# Design review: a nanobody against an archaeal SCP2 domain

## The site

The chemical problem at this site is a mixed surface. Its helices present leucine, isoleucine, valine and methionine side chains among threonines, glutamates and lysines, so a binder has to cover nonpolar surface without burying polar groups unpaired. The target is an SCP2 domain-containing protein from a Candidatus Helarchaeota archaeon, and the binder is a 126-residue nanobody. Every structure and binding effect described here is computed, not measured.

Target sequence: MKTEIEIIGEMLFATYYSKEKEERDKLTEDWNRTFLITIKEQGTLIVSIIDGEISIKVIEEGEEKPEVDFEMEADVETLTKFTVYSSYGIKDWFKRFGNILRRKVKFKPFRKIRDVIRMARIMGV

Starting nanobody: QVQLVESGGGLVQAGGSLRLSCAVSGRTSSIAATGWFRQAPGKEREFVAGIALSNGFTYVADSAKGRFTISRDNAKNSVYLQMDSLKPEDTALYYCAAAEDAAAPFIIFRKNYDYWGQGTQVTVSS

The two are predicted to dock like this:
């Protein structure tokens, strides 16, 4: 029986490859990153995007964390809204999501906000 | 503002089939996902199948994979759950639900669904 965090990882993988190759190439152009997504009460995924190919694995409790480019943490409801709103222009996005981002999303380092926004587009449809 | 009405439940022998329908009305343009959940007596409501409406992506819970299929008809604002090879363990009250905010990785989570139908009973006899 798959855990909920395993299902999230599988669906993220499937969602990414359900996009047309042209869209995937555009989303990942010159963007090689490895990052952590911690989903409150669910677990942590390590995600690598290298040359347009995505790799996703659940980090088990006690497993040593690799070095990553950035990490974020939020609950499921917040991540859902974050990915839905990521298609807005950057100004409109901050108008709608800026307060939620400050209060409900943790990410490190803060200078990586554009990477976090890119990640949200990759996670959504 | 959004109403969901399930139909198609009933009594069926094990190994049989049923097709559940969910009619969605009201502000249907605001809906980004629909899903089916079920609740057996004494158990918590559990995810059965969902569809993200923007790209048609579907997910079916492991307990129903290969037996149940979710589909939609945009012209009728309707979502269907085709249930084949039914087992007594499938006996439950089946709910249709709809979400205004959806991303495919998160359609399994009950808390993301804003609107709920009243449910339709499915009873599978041995």
């Amino acid at each position: 029986m798959k855990t909920e965090i395993e299902i999230i990882g599988e669906m993220l993988f499937a969602t990414y490859y359900s996009k047309e190759k042209e869209e995937r190439d555009k989303l990942t152009e010159d963007w090689n990153r490895t990052f952590l997504i911690t989903i409150k009460e669910q677990g942590t995924l390590i995600v690598s995007i290298i040359d347009g190919e995505i790799s996703i694995k659940v980090i088990e409790e006690g497993e040593e964390k690799p070095e990553v480019d950035f990490e974020m943490e939020a609950d499921v409801e917040t991540l859902t809204k974050f990915t839905v709103y990521s298609s807005y222009g950057i100004k409109d996005w901050f108008k709608r999501f800026g307060n939620i981002l400050r209060r409900k999303v943790k990410f490190k380092p803060f200078r990586k906000i554009r990477d976090v926004i890119r990640m949200a587009r990759i996670m959504g449809v | 503002q959004v109403q969901l009405v399930e139909s198609g439940g009933g009594l069926v022998q094990a190994g049989g089939s049923l097709r559940l329908s969910c009619a969605v009305s009201g502000r249907t343009s605001s809906i980004a996902a629909t899903g089916w959940f079920r609740q057996a007596p004494g158990k918590e409501r559990e995810f059965v199948a969902g569809i993200a409406l923007s790209n048609g992506f579907t997910y079916v819970a492991d307990s129903a994979k290969g037996r149940f299929t979710i589909s939609r008809d945009n012209a009728k604002n309707s979502v269907y759950l085709q249930m084949d090879s039914l087992k007594p363990e499938d006996t439950a009250l089946y709910y249709c639900a709809a979400a205004e905010d959806a991303a495919a990785p998160f359609i399994i989570f009950r808390k993301n669904y804003d609107y709920w139908g009243q449910g339709t009973q499915v009873t599978v006899s041995s």

Numbering runs sequentially along each chain and follows no antibody scheme. At the start, the binder's CDR3 lays P105 through F109 across the target surface around I8, M11, V76 and T80, while F57 and Y59 of CDR2 meet target M11 from alongside. Each round mutates the current lead, which is initially this starting design.

## CDR3 and the neighboring CDR2 contacts

In round 1, the predicted effect of I108P is a large drop in target engagement relative to the current lead. Binder I108 rests against target E4 and I7, whereas the proline variant has no reliable modelled pose. Proline shortens the nonpolar contact, removes a backbone NH and constrains the loop, any of which could be responsible.

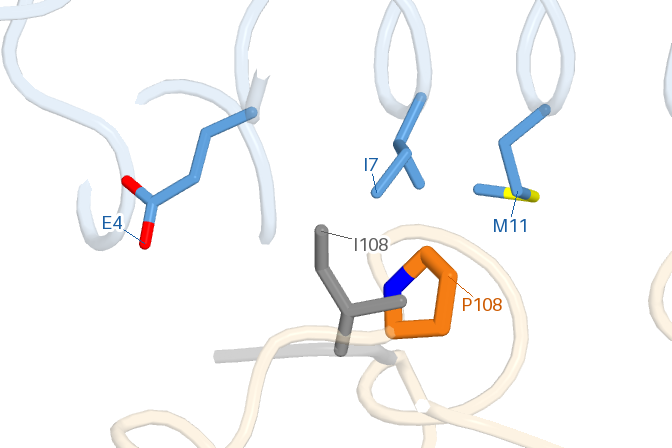
I108P near target E4, I7 and M11, with the old side chain in gray, the new one in orange and target residues in blue. Dashes in these pictures mark polar contacts in a single prediction; the text follows the consensus of the predictions, so the two can differ.

Think of round 2, S54V+F109I, as a predicted downgrade to binding. Binder F109 spans target E4, I8, Q42 and V76, but isoleucine reaches only V76. Binder S54 grazes target V125, and valine makes no lasting contact. Binder K111 gains a salt bridge to target E41 as N112 loses its packing against target T80. The lost reach of the ring is the likeliest cost, though it is not tested alone.

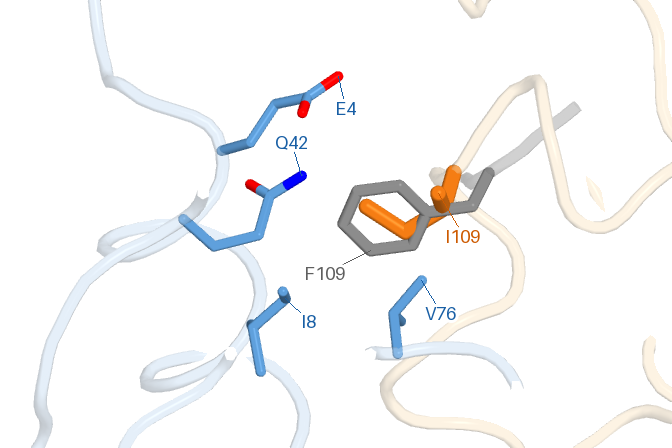
F109I beside target E4, I8, Q42 and V76.

Against the current lead, round 3's Y59I+A102S+P105V+F106V loses heavily on predicted affinity. Binder Y59 covers target I7 and M11, A102 brushes T80 and V84, P105 meets M11 and L12, and F106 sits among I8, V76, L79, T80 and M123. The variant cannot be placed with confidence. Trading two aromatic rings for smaller branched side chains plausibly leaves too much surface uncovered.

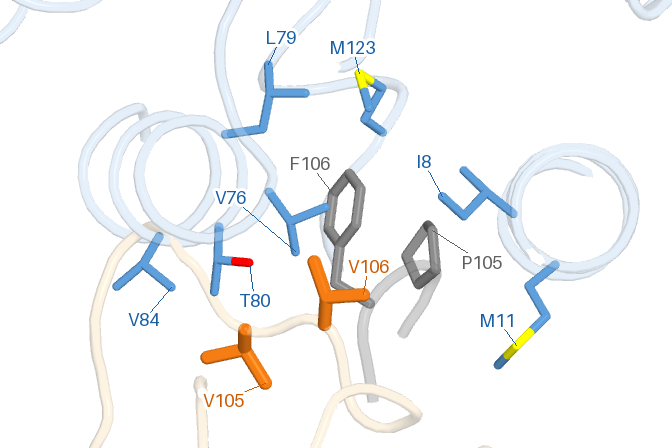
F106V and P105V, laid onto the earlier design's pose, near target I8, M11, V76, L79 and T80.

Once K111Y+N112R is introduced in round 4, the nanobody is predicted to bind far more weakly. In the lead, binder K111 lies against target E77 and N112 hydrogen-bonds to target T80. No dependable pose remains, so it is only an inference that the bulkier pair fits this edge badly.

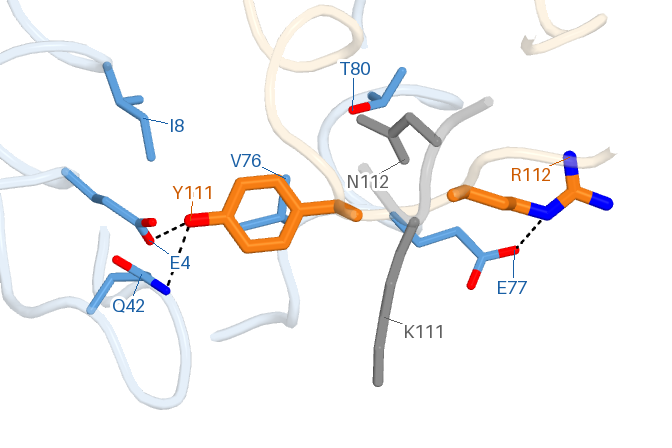
N112R and K111Y near target V76, E77 and T80.

With D101I+I107V+F109Q+K111H in round 5, the modelled complex seems much more loosely bound. The mutations remove binder D101's salt bridge to target K81, shorten I107 over target M11, replace the F109 ring with a polar amide and weaken the positive charge beside target E77. Without a credible pose, their contributions cannot be separated.

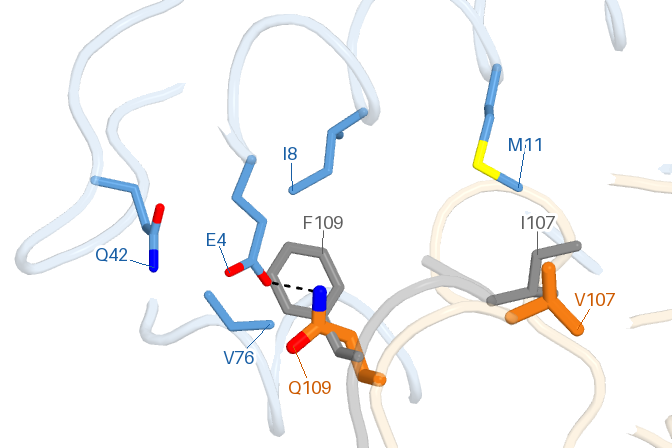
F109Q and I107V near target E4, I8, M11, Q42 and V76.

In round 6, S54G+F57Y+Y59T+A102T sharply reduces predicted engagement. Binder S54 and A102 touch the target only lightly, but F57 covers target M11 and A14, and Y59 covers I7 and M11. The pose is again unresolved, and losing the ring at 59, as in round 3, is one possible cause. The starting design remains the lead.

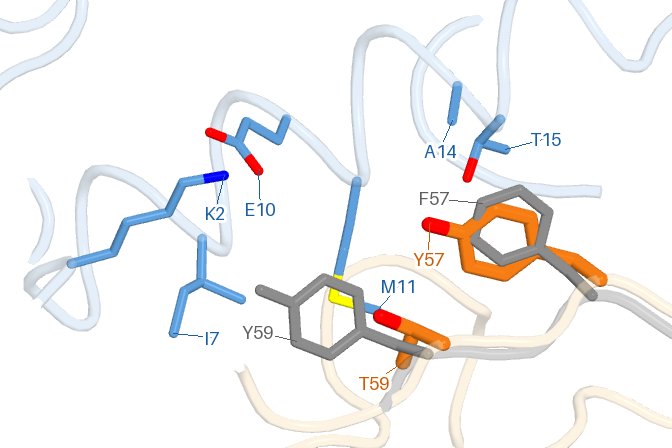
F57Y and Y59T beside target I7, E10, M11 and A14.

## Around target T80, T83 and E77

Round 7's A52S+A103G+I107L+N112L amounts to a predicted upgrade to binding. Binder A103 only skims target T80 and T83, whereas glycine hydrogen-bonds to both through its backbone, perhaps because the loop can settle closer. Binder L112 gives up asparagine's hydrogen bond to T80 but lies against target V76, E77 and T80. L107 touches target M11 more lightly than isoleucine does, and position 52 makes no stable contact either way.

Nearby, binder D101 gains a hydrogen bond to target Y88 and contact with F97, and binder F106 reaches target T83. Positions 103 and 112 offer the clearest explanation, but none of the mutations is isolated. All four carry forward in the new lead.

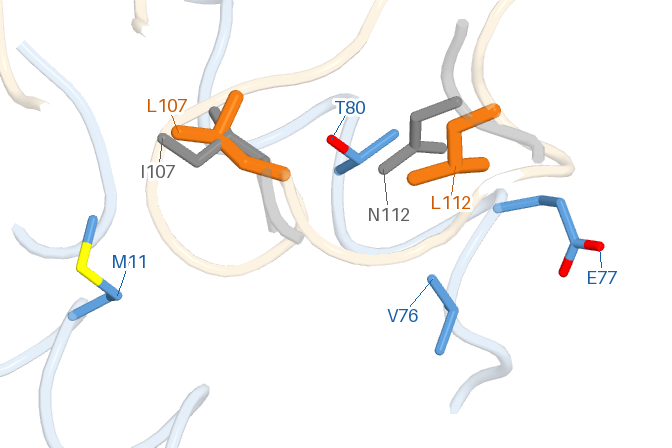
N112L and I107L with target M11, V76, E77 and T80.

Against that lead, round 8's S54R+K111R wins on predicted affinity. Binder S54 only brushes target S86 and V125, while the longer arginine hydrogen-bonds to S87. At binder position 111, lysine and arginine both lie against target E77 and form a salt bridge with it. Arginine's broad guanidinium may hold that pairing better, but the contacts do not show it. Both mutations join the current lead.

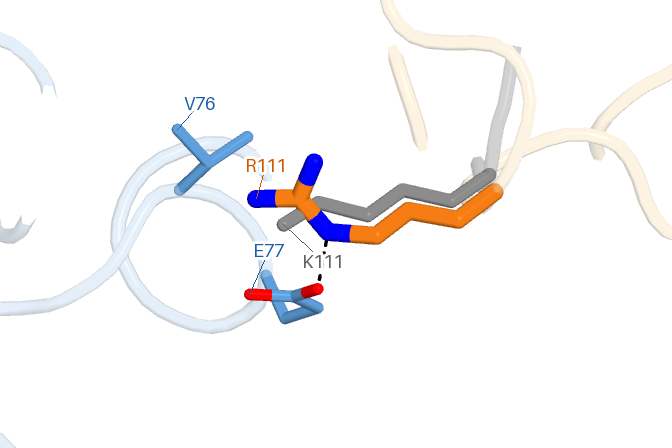
K111R beside target V76 and E77.

Once G103S+R111K is introduced in round 9, the design becomes a much weaker predicted binder. Binder S103 keeps a backbone hydrogen bond to target T80 and bonds to T83, though no longer through its backbone. K111 still touches target E77 but loses the salt bridge. The acidic pair in CDR3 also suffers, with E100 releasing target R96 and D101 releasing Y88 and F97. This suggests that the loop shifts despite the conservative substitutions.

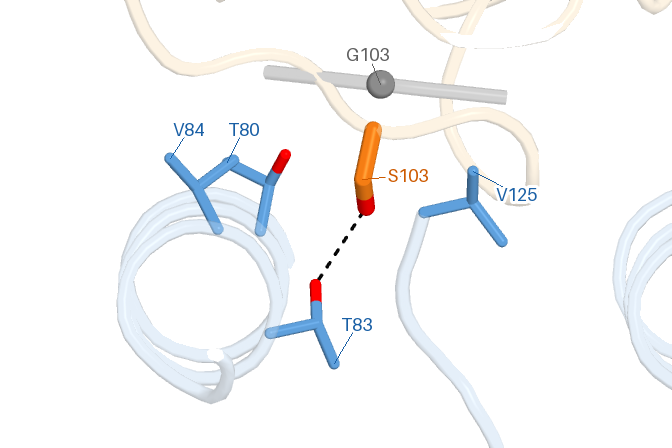
G103S near target T80, T83, V84 and V125.

With G103Q+R111S in round 10, the predicted complex seems far looser. Binder Q103 hydrogen-bonds to target T83, but glycine's backbone bonds are gone, and S111 keeps no hold on target E77. Binder R54 also loses target S87. A new salt bridge from framework D62 to target K2 evidently does not compensate.

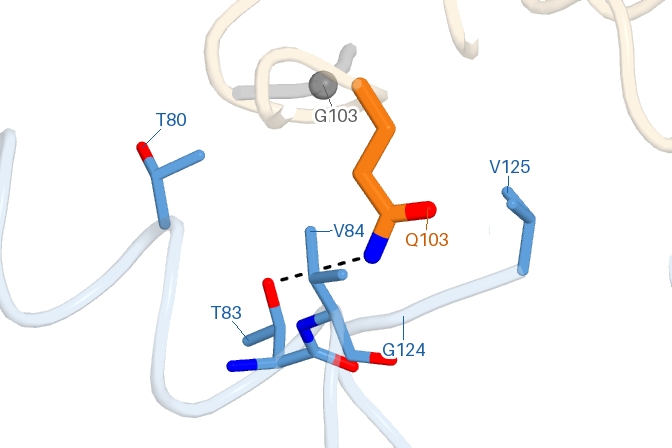
G103Q near target T80, T83, V84, G124 and V125.

In round 11, F57Y+D101N+A102E+F106Q greatly lowers computed engagement. Binder Y57 adds a hydrogen bond to target E10 but loses T15 and S18. Neutral N101 gives up target Y88, R96 and F97, and E102, like the alanine it replaces, barely reaches the target. Q106 retains target V76 and T80 while losing I8, L79 and T83. Nonpolar packing and charge pairing are lost together, so both may contribute.

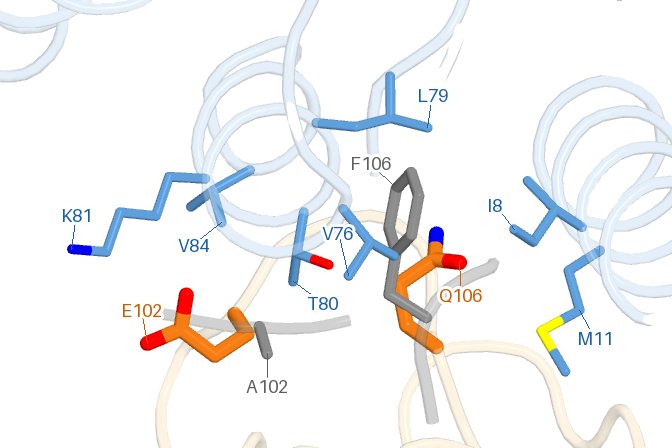
F106Q and A102E near target I8, V76, L79, T80 and V84.

Think of round 12, R111I, as a large downgrade to predicted binding. Isoleucine cannot replace the salt bridge to target E77 and makes no persistent contact. Binder E100 and D101 also lose target R96, and G103 loses its bond to T83. Because this mutation comes alone, it shows that position 111 matters, probably by steadying the wider loop through E77.

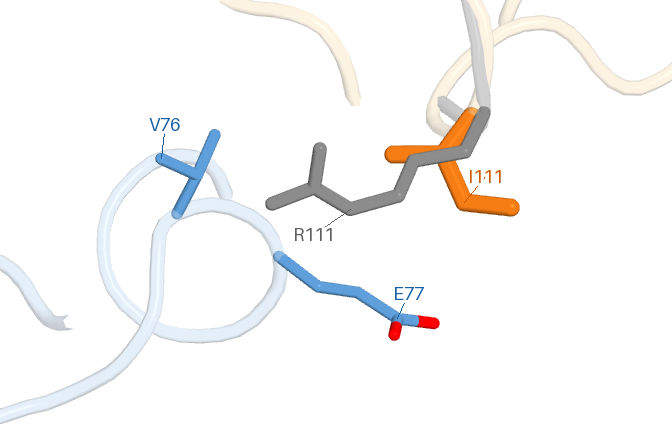
R111I beside target V76 and E77.

## The CDR3 rings and the loop around them

Against the current lead, round 13's F109Y loses by a wide margin on predicted affinity. Binder Y109 keeps target E4, I8 and V76 but loses Q42, while binder F57 and E100 release target S18 and R96. The added hydroxyl may be hard to accommodate, although the local contact change seems too small to explain so large an effect.

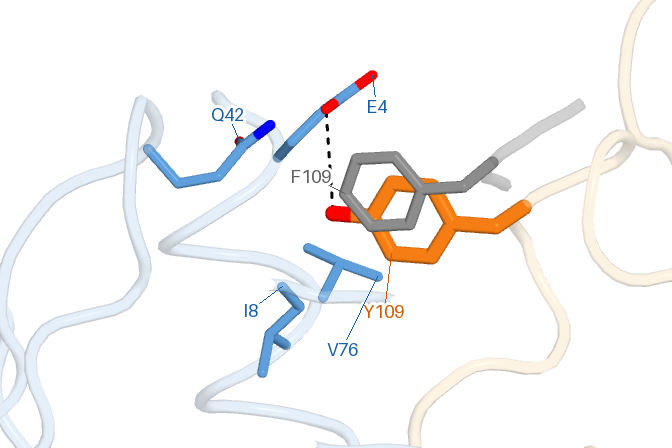
F109Y beside target E4, I8, Q42 and V76.

Once D101F+G103A is introduced in round 14, the nanobody is expected to bind more weakly. Binder F101 finds target V84 and Y85 in place of aspartate's partners Y88, R96 and F97. Restoring alanine at 103 reduces the backbone bonds with target T80 and T83 to a light touch. The new aromatic packing apparently does not repay the lost polar contacts.

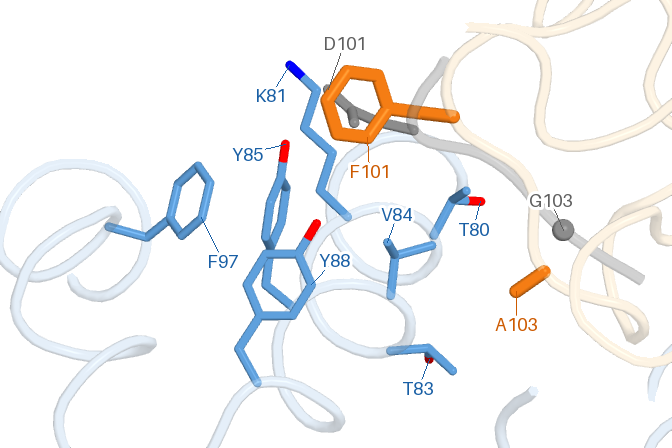
D101F and G103A near target T80, T83, V84, Y85, Y88 and F97.

With F106A in round 15, the modelled complex seems much less tightly bound. Binder F106 contacts target I8, V76, L79, T80 and T83, of which alanine retains only T80. The salt bridges to target R96 disappear too. This single mutation supports the view that the ring anchors CDR3 by filling the nonpolar space between target helices.

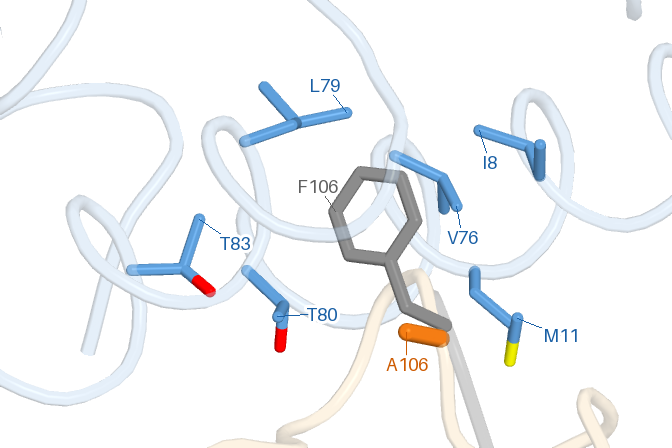
F106A among target I8, M11, V76, L79, T80 and T83.

In round 16, A32Y+N55A+F106Q+R111H causes a large fall in predicted engagement. In CDR1, binder Y32 extends alanine's slight contact with target V84 to cover V84, S87 and V125, and hydrogen-bonds to S87. However, binder A55 loosens asparagine's contact with V125, Q106 keeps only target T80, and H111 loses E77. Rounds 12 and 15 suggest that the last two changes could outweigh any benefit from the tyrosine. The round 8 design remains the lead.

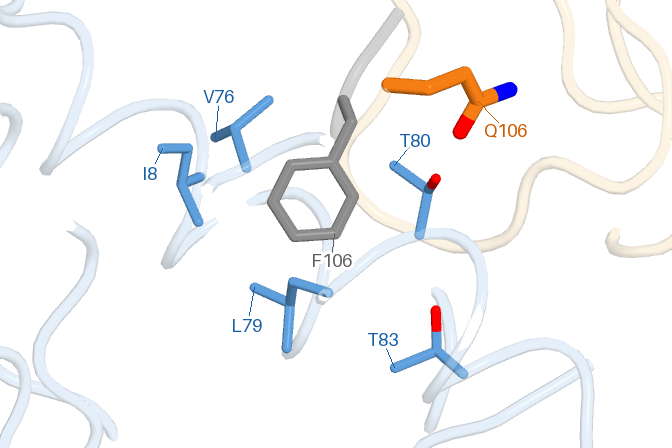
F106Q among target I8, V76, L79, T80 and T83.

## CDR2 at the target's C-terminus

Round 17's L53G is a predicted upgrade to binding. Binder L53 makes no stable target contact, and glycine only grazes target V125, so the effect is probably indirect, with CDR2 freed to reseat. Binder F57 gains V125, Y59 gains a hydrogen bond to target E10, and D62 trades a bond to the backbone of target K2 for packing against that residue. Binder R54 loses target S87 and N55 loses V125, so neither contact appears essential. L53G is kept.

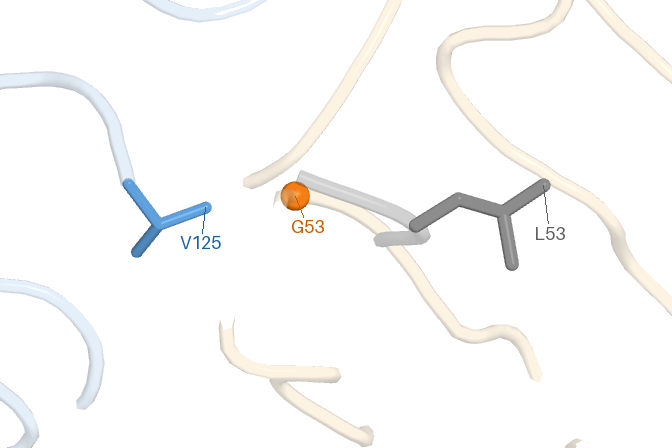
L53G beside target V125, with the old binder laid onto the new pose.

## The resulting interface

The best design overall carries A52S+L53G+S54R+A103G+I107L+K111R+N112L. It is predicted to bind far better than the starting nanobody, and its interface is modelled with confidence.

Final nanobody: QVQLVESGGGLVQAGGSLRLSCAVSGRTSSIAATGWFRQAPGKEREFVAGISGRNGFTYVADSAKGRFTISRDNAKNSVYLQMDSLKPEDTALYYCAAAEDAGAPFLIFRRLYDYWGQGTQVTVSS

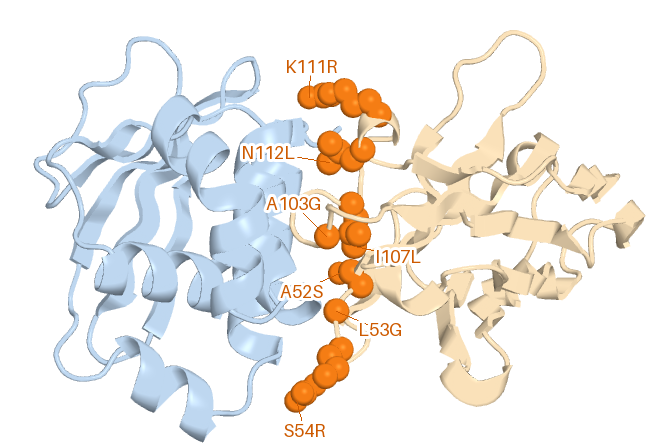
The final complex, with the target in pale blue, the binder in pale orange and side chains that differ from the start as orange spheres.

## What this target wants

The predictions favor a nonpolar CDR3 core, with binder F106 against target I8, V76, L79 and T80, and F109 against E4, I8, Q42 and V76. Binder P105, L107 and I108 extend the cover over target E4, I7, M11 and L12, and L112 meets V76, E77 and T80. At the rim, they favor binder R111 paired with target E77. Glycine at 103, bonding to target T80 through its backbone, and D101 beside target Y88 and F97 also appear preferred, though these positions are only tested in combination. In CDR2, the favored arrangement is glycine at 53 with aromatic F57 and Y59 over target M11, the tyrosine also bonding to E10.

The clearest things to avoid, according to these predictions, are proline at binder position 108, losing the ring at 106, adding a hydroxyl at 109 and replacing the charge at 111 with an aliphatic side chain. Added contacts elsewhere do not rescue any modelled variant that gives up the phenylalanine at 106 or 109, or the pairing with target E77.